# Reading a Helical Binder Against an Acetyltransferase, One Mutation at a Time

One glutamate stands out on this target: an acid on a helix, close to small, greasy and proline residues. The target is an N-acetyltransferase domain-containing protein, from a family of enzymes that move acetyl groups onto other molecules. The binder is a 63-residue minibinder.

Target sequence: MDIRRAATVAEVVAAEHLFDNPARPEWAERFLTTAGHHLLLAYADGGPAGFVSGVETVHPDKGTEMFLYELAVDEPYRRRGIGRALVERLAALARERGCYGMWVGVDAGNDVALAAYRSAGGKDDGTCTVLTWDFASRDA

Starting binder sequence: MDEILEEAIRVSEKDPEFKYSFEILVEAFELVAPNLTPEQLEKYIEYQMKRIQSLLEEYRKRQ

Co-folded model of the target and the binder:
């Protein structure tokens, strides 16, 4: 198993089966060229088997914190410690980048993701309400 | 299938936005395909053709 930070748009698109939706090449390019945005890919059997993404958030009174945004492991490769390894690698990247910490929000009841985060040293810190604003452009 | 690729090549010759996206799909295919079994490759080719069709549909809507 090999874990690498994605460097090219083609690498991101080649891994798009791991995402909820196919990658848009122009959005992938923006992601890769925006400071503090990271996509780490795990490769197994020569192909993309999982990913973790993180975003550095800068606070005027705290410094920089890594937000773990998404974690996914392809079904055939689950239960091989890939999720744990991805989280550990992002945490290591966060330390290398000078982040004071890392956090993740997890849907209630997602026990598989919770197990991966806890095994990688994540500690529970409470619950929160998720609120959303929908700005989809629709003509009324 | 060959008709889809032929159209994509023709559109790439005249539309830079389409060309960029199409070339990325080709490069991604080149990264993935050598690592697939024959069964996996067949499914991946089918998937890639659908991606190209969607790209062509987006191009046509801009015309």
């Amino acid at each position: 198993m090999d874990i690498r930070r994605a460097a090219t748009v083609a690498e991101v698109v080649a891994a798009e089966h791991l995402f909820d939706n196919p990658a848009r090449p122009e959005w992938a390019e923006r992601f890769l060229t925006t400071a503090g945005h990271h996509l780490l890919l795990a490769y197994a059997d020569g192909g993309p088997a999982g990913f973790v993404s993180g975003v550095e958030t800068v606070h005027p009174d705290k410094g920089t914190e890594m937000f773990l945004y998404e974690l996914a492991v392809d079904e055939p490769y689950r239960r091989r410690g890939i999720g744990r390894a991805l989280v550990e690698r992002l945490a290591a990247l966060a330390r290398e980048r000078g982040c004071y910490g890392m956090w993740v929000g997890v849907d209630a009841g997602n026990d598989v993701a919770l197990a991966a985060y806890r095994s990688a040293g994540g500690k529970d810190d409470g619950t929160c309400t998720v609120l959303t604003w929908d700005f989809a452009s629709r003509d009324a | 299938m060959d008709e889809i690729l032929e159209e994509a090549i023709r559109v790439s010759e005249k539309d830079p936005e389409f060309k960029y996206s199409f070339e990325i799909l080709v490069e991604a295919f080149e990264l993935v395909a050598p690592n697939l079994t024959p069964e996996q490759l067949e499914k991946y080719i089918e998937y890639q053709m659908k991606r190209i069709q969607s790209l062509l549909e987006e191009y046509r809507k801009r015309q």

That glutamate is E16. Near it on the target lie V13, A14 and H17, then P22, A23, P25 and E26, and a loop with D45, G46 and G47. The patch is therefore mostly small residues dotted with negative charge.

Every structure and every outcome here is computed, not measured: a model builds the interfaces, and the effects on binding are predicted from them. The starting binder has no pose that can be trusted, so its contacts are unknown. It is the first template. Each step mutates the current template, and a mutated binder becomes the new template only if it is predicted to bind better.

## Step 1: S21K and I24W

For binding to the target, S21K together with I24W is predicted to be harmful. The template stays as it is. Both positions are on the binder's helix 2. S21K replaces a small polar residue with a long, positively charged one, and I24W replaces a greasy side chain with a much larger aromatic one. Neither version has a dependable pose, so the contacts cannot explain the loss. Added bulk is a possible reason, but the pair does not show which mutation matters.

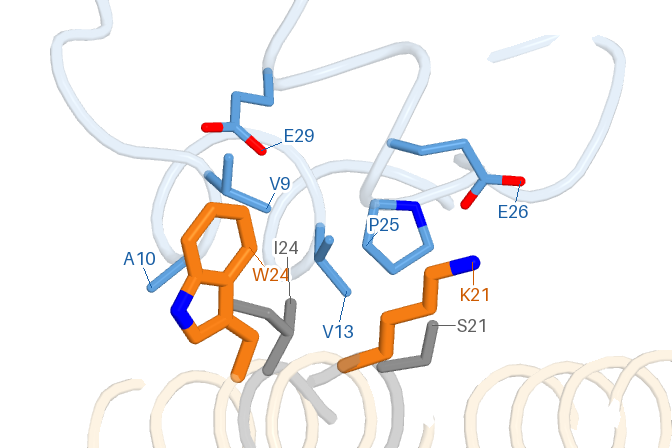
S21K and I24W on the binder, old side chains in gray and new ones in orange, near target residues V9, A10, V13, P25, E26 and E29 in blue. Each close-up shows one of several predicted models, with close polar atoms joined by dashes; only those that persist from model to model count as bonds in the text.

## Step 2: A28I

A28I: a worse binder, by prediction. The template is kept. A28 is also on helix 2, and the mutation swaps its tiny side chain for a large, branched, greasy one. The pose is unreliable both before and after, so no contact can be said to be won or lost. Because A28I is made alone, the predicted loss belongs to it, and the extra size is the likeliest reason.

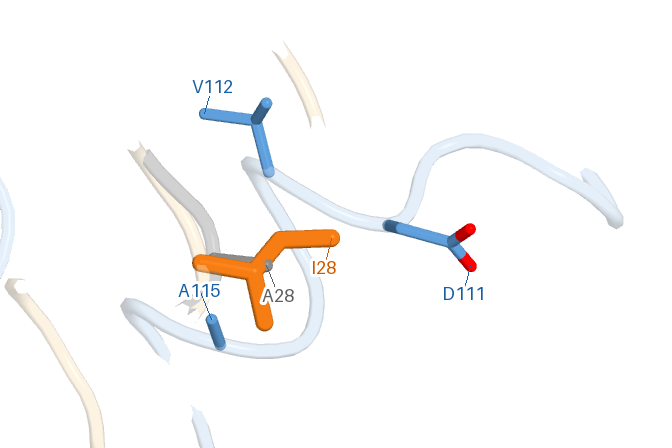
A28I, with the old binder laid onto the new pose, near target residues D111, V112 and A115.

## Step 3: A28I and R51K

With A28I and R51K, the binder is expected to bind less tightly. The template does not change. R51 is on helix 3, and R51K keeps its positive charge while changing the shape of the group that carries it. The contacts of both residues remain unknown. A28I is already predicted to be harmful alone, so it may account for this result, and R51K cannot be judged from the pair.

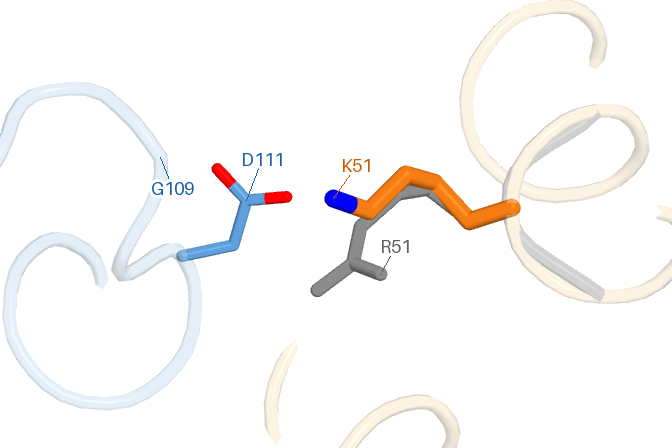
R51K, with the old binder laid onto the new pose, near target residues G109 and D111.

## Step 4: I24V and V32A

Following I24V and V32A, this binder is predicted to bind the target more weakly. The template carries on unchanged. Both mutations are on helix 2, and both trim a greasy side chain: I24V slightly, V32A more. No trustworthy contacts exist for either version. Lost greasy surface is a reasonable guess at the cause, though it could come from either position.

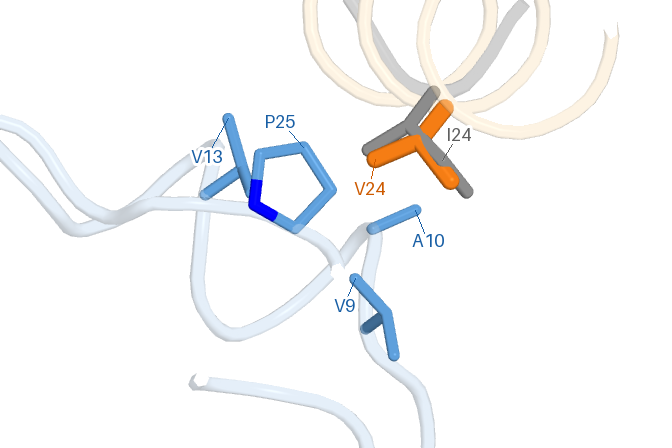
I24V on helix 2 of the binder, near target residues V9, A10, V13 and P25.

## Step 5: E27N and V32A

For binding to the target, E27N with V32A is predicted to be harmful. The template holds. E27N, on helix 2, exchanges a negatively charged side chain for a neutral polar one, while V32A again shortens a greasy one. Where either residue meets the target is still unclear. V32A has now appeared in two weaker pairs, which fits a need for valine there but does not prove it, since it has had a partner each time.

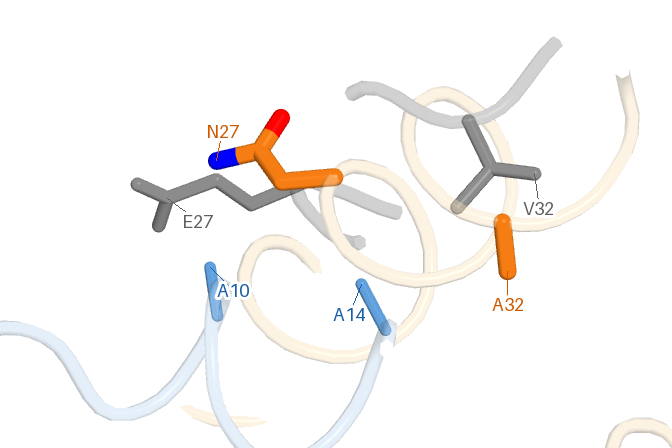
E27N and V32A on helix 2 of the binder, near target residues A10 and A14.

## Step 6: N35L

N35L: no real change in binding, by prediction. The template keeps N35. This residue sits near the end of helix 2, and the mutation turns a polar side chain into a greasy one of similar size. With no reliable pose on either side, the contacts do not say why the swap is tolerated.

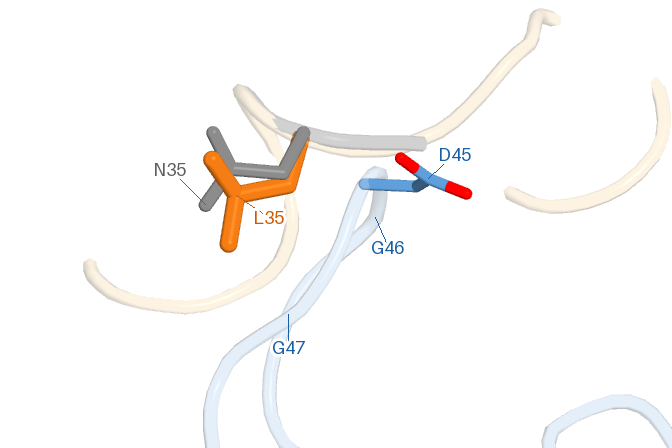
N35L near the end of helix 2 of the binder, beside target residues D45, G46 and G47.

## Step 7: R51E

With R51E, the binder is expected to bind less tightly. The template keeps its arginine. This single mutation on helix 3 reverses the charge from positive to negative. The contacts are not established for either version, but the target patch is rich in acids, so repulsion between like charges is a plausible reason.

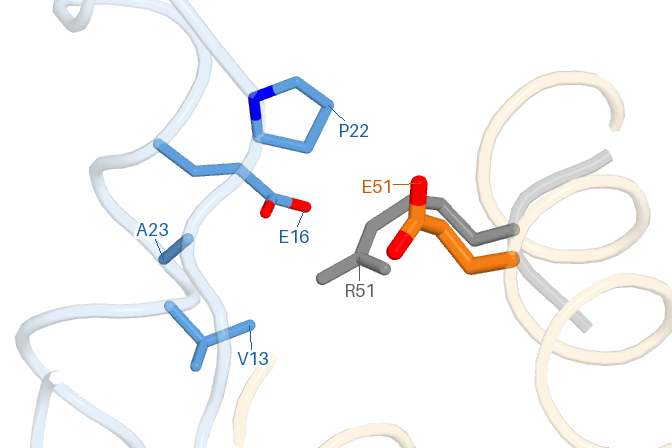
R51E on helix 3 of the binder, near target residues V13, E16, P22 and A23.

## Step 8: L25V

Following L25V, this binder is predicted to bind the target more weakly. L25 stays in the template. The residue is on helix 2, and the mutation makes a greasy side chain slightly smaller. The loss belongs to L25V alone, but its cause stays open: without a dependable pose, it is not even clear whether L25 faces the target.

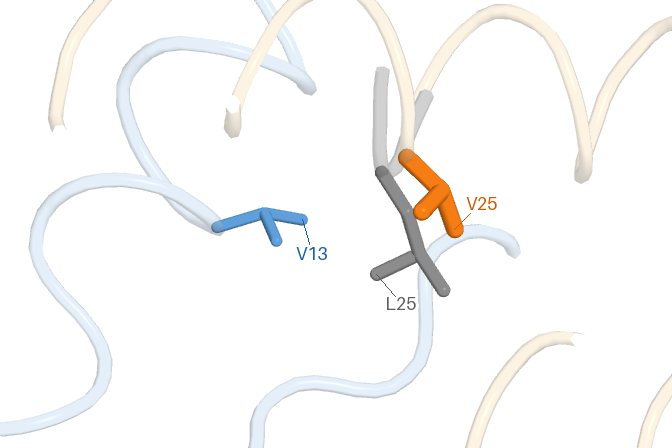
L25V on helix 2 of the binder, near target residue V13.

## Step 9: E39K and Q40N

For binding to the target, E39K with Q40N is predicted to be beneficial. The pair is carried forward, and the new template has K39 and N40. Both residues are at the start of helix 3. Their earlier contacts are unknown. Now K39 has no lasting contact with the target, while N40 lightly touches the target's D45 and Y77. Contacts this slight explain little. Trading a negative charge for a positive one may suit an acidic target, but the two mutations are not separated.

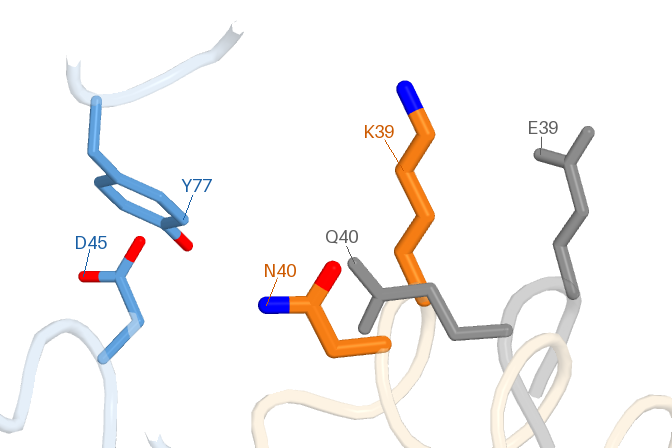
E39K and Q40N at the start of helix 3 of the binder, near target residues D45 and Y77.

## Step 10: N35R and R51W

N35R with R51W: a far worse binder, by prediction. Both are dropped. In the template, N35 rests against the target's G46. R51 does more: it forms a salt bridge with E16, lies against E16 and P22, and its side chain hydrogen-bonds to the backbone of A23. With the mutations, the pose is no longer reliable. Tryptophan carries no charge to pair with E16, which probably contributes, though N35R may add to the damage.

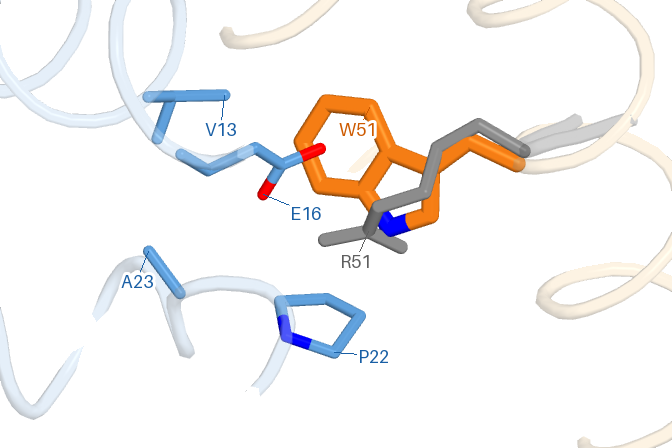
R51W, with the variant laid onto the earlier design's pose, near target residues V13, E16, P22 and A23.

## Step 11: V32A and Y47E

With V32A and Y47E, the binder is expected to bind far less tightly. The template is unchanged. Before the mutations, V32 packs against the target's P48, while Y47, on helix 3, hydrogen-bonds to E16 and lies against it. Afterward, neither position has a pose worth trusting. Y47E places a negative charge where the tyrosine met a negative residue, so repulsion is a likely factor. The share owed to V32A cannot be told.

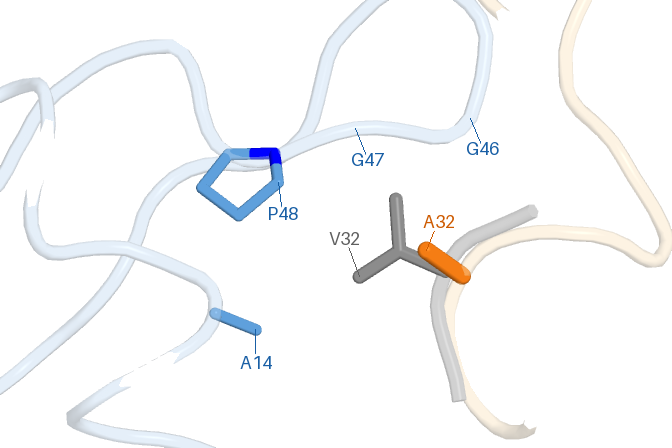
V32A, with the variant laid onto the earlier design's pose, near target residues A14, G46, G47 and P48.

## Step 12: I24S

Following I24S, this binder is predicted to bind the target far more strongly. S24 joins the template. I24 packs against V9, V13 and P25 of the target, whereas the smaller, polar S24 keeps only P25. Elsewhere, the binder's Y20 now packs on E26, and the binder's E27 loses its contact with A10. On balance contacts are lost, so they do not explain so large a predicted gain. The mutation is made alone, however, so the gain is its own.

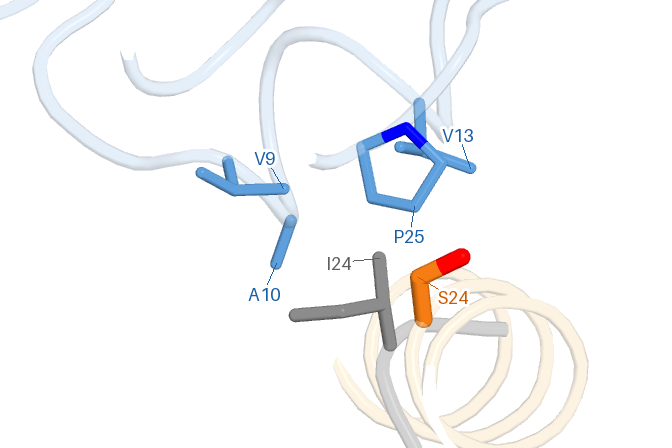
I24S on helix 2 of the binder, near target residues V9, A10, V13 and P25.

## Step 13: Y20R and S24T

For binding to the target, Y20R with S24T is predicted to be harmful. The template retains Y20 and S24. Y20, on helix 2, lies against P25 and E26 and hydrogen-bonds to E29. R20 still reaches P25 and gains a salt bridge with E29, but loses E26. T24 keeps P25 and adds V13. Losing the aromatic ring may cost more than the new charge pairing returns, although S24T could share the blame.

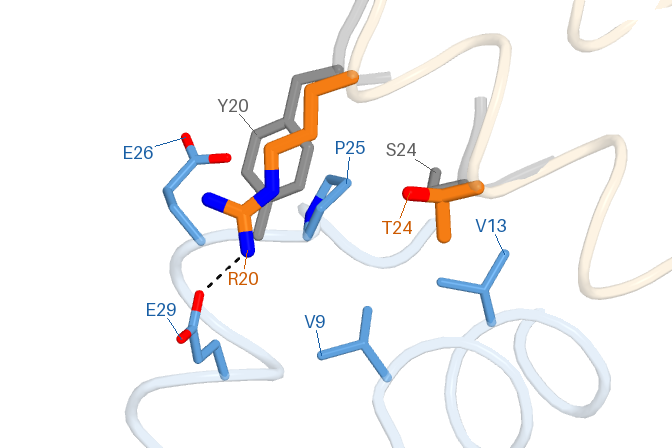
Y20R and S24T on helix 2 of the binder, near target residues V9, V13, P25, E26 and E29.

## Step 14: S21I and L36M

S21I with L36M: a better binder, by prediction. Both enter the template. S21 only grazes P25, while I21 packs firmly on it. L36, in the loop after helix 2, brushes D45, G46 and G47, while M36 settles on G47. Around them, the backbone of T37 hydrogen-bonds to the backbone of D45, the side chain of N40 hydrogen-bonds to the backbone of D45, and V32 moves from P48 to A14. More greasy surface against the target is a likely reason, but the credit cannot be divided between the two mutations.

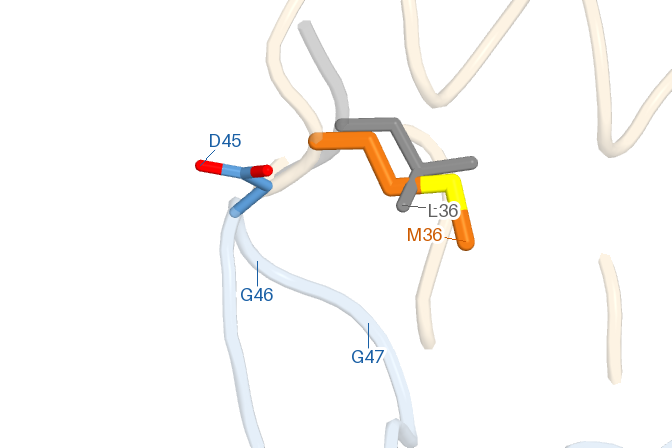
L36M in the loop after helix 2 of the binder, near target residues D45, G46 and G47.

## Step 15: A28P and N35Q

With A28P and N35Q, the binder is expected to bind far less tightly. Neither is kept. In the template, A28 nestles against V13 and A14, and N35 against G46. Both mutated positions lose any dependable pose. Proline is bulkier than alanine and fits poorly within a helix, so A28P is a plausible culprit, but N35Q is not cleared.

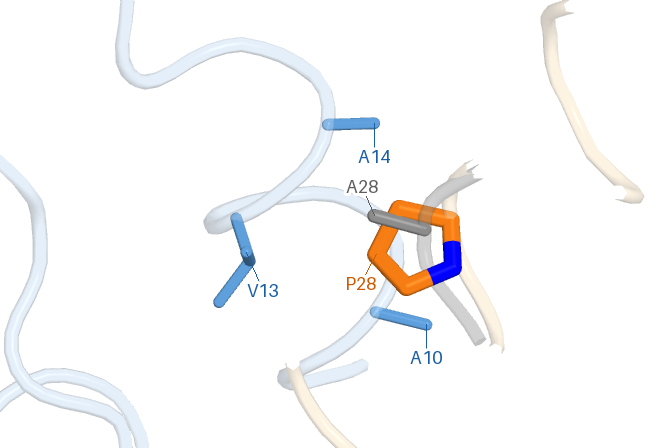
A28P on helix 2 of the binder, near target residues A10, V13 and A14.

## Step 16: Y44H and Y47S

Following Y44H and Y47S, this binder is predicted to bind the target far more weakly. The template stands. Both residues are on helix 3. Y44 makes only light contact with A14, while Y47 hydrogen-bonds to E16 and packs on E16 and H17. No reliable pose survives the change. Serine is too small to replace the tyrosine ring, which may explain much of the loss, though Y44H is not tested separately.

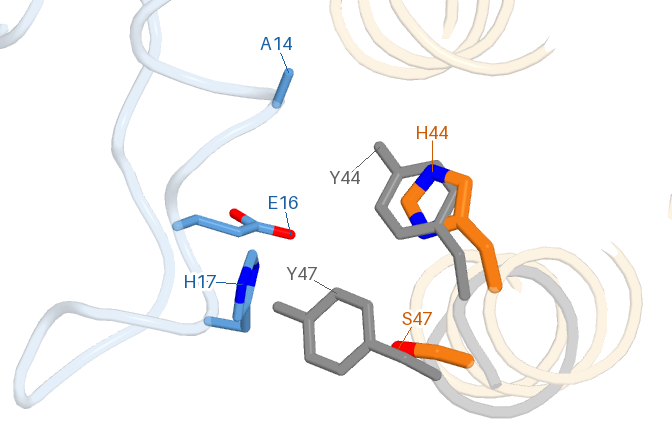
Y44H and Y47S on helix 3 of the binder, near target residues A14, E16 and H17.

## The final binder

The best design is the template from step 14, with S21I, I24S, L36M, E39K and Q40N. It is predicted to bind far more strongly than the starting binder, and its modelled pose is now a confident one. Whether it binds in reality is unknown.

Final binder sequence: MDEILEEAIRVSEKDPEFKYIFESLVEAFELVAPNMTPKNLEKYIEYQMKRIQSLLEEYRKRQ

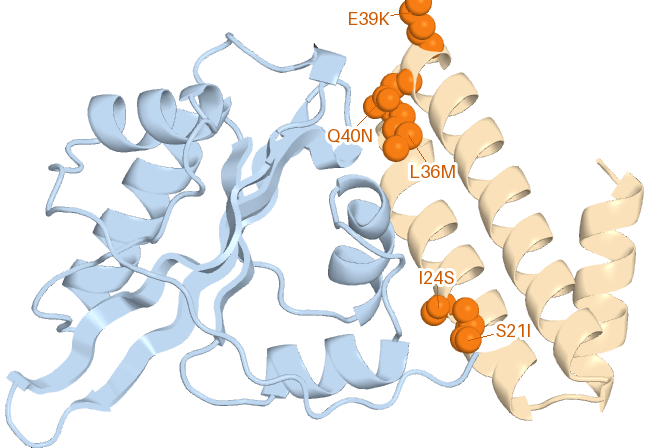
The whole final complex, with the target in pale blue, the binder in pale orange, and the side chains that differ from the start as orange spheres.

## What this target wants from a binder

The predictions favor a positive charge and a tyrosine around the target's E16. At position 51, arginine pairs with E16 and also reaches P22 and A23. Glutamate there is predicted to be worse on its own, and tryptophan fares badly alongside N35R. Lysine remains unsettled, because it was tried only with A28I. At position 47, tyrosine serves both E16 and H17. Glutamate and serine both accompany large predicted losses, each with a partner mutation.

Along helix 2, the predictions favor a close fit against small target residues. Position 28 wants alanine, beside V13 and A14: isoleucine is predicted to be worse alone, and proline does badly in a pair. Position 24 favors serine, clearly over isoleucine, for reasons the contacts do not reveal. Threonine there is doubtful, having been tried only with Y20R. Valine at 32 looks worth keeping, since alanine appears only in weaker pairs. L31, never varied, packs on A10 and E11.

P25 and E26 favor tyrosine at position 20, and P25 also accepts isoleucine at 21. Near G46 and G47, methionine at 36 looks useful, though it arrived together with S21I. Position 35 is less clear: leucine made no real difference early on, while arginine and glutamine appear only in poor pairs. D45 is met by the backbone of T37 and the side chain of N40, so a small polar residue at 40 seems to suit it.

Above all, the predictions advise against negative charge facing E16, against bulk or proline at position 28, and against judging a mutation by its number of contacts alone.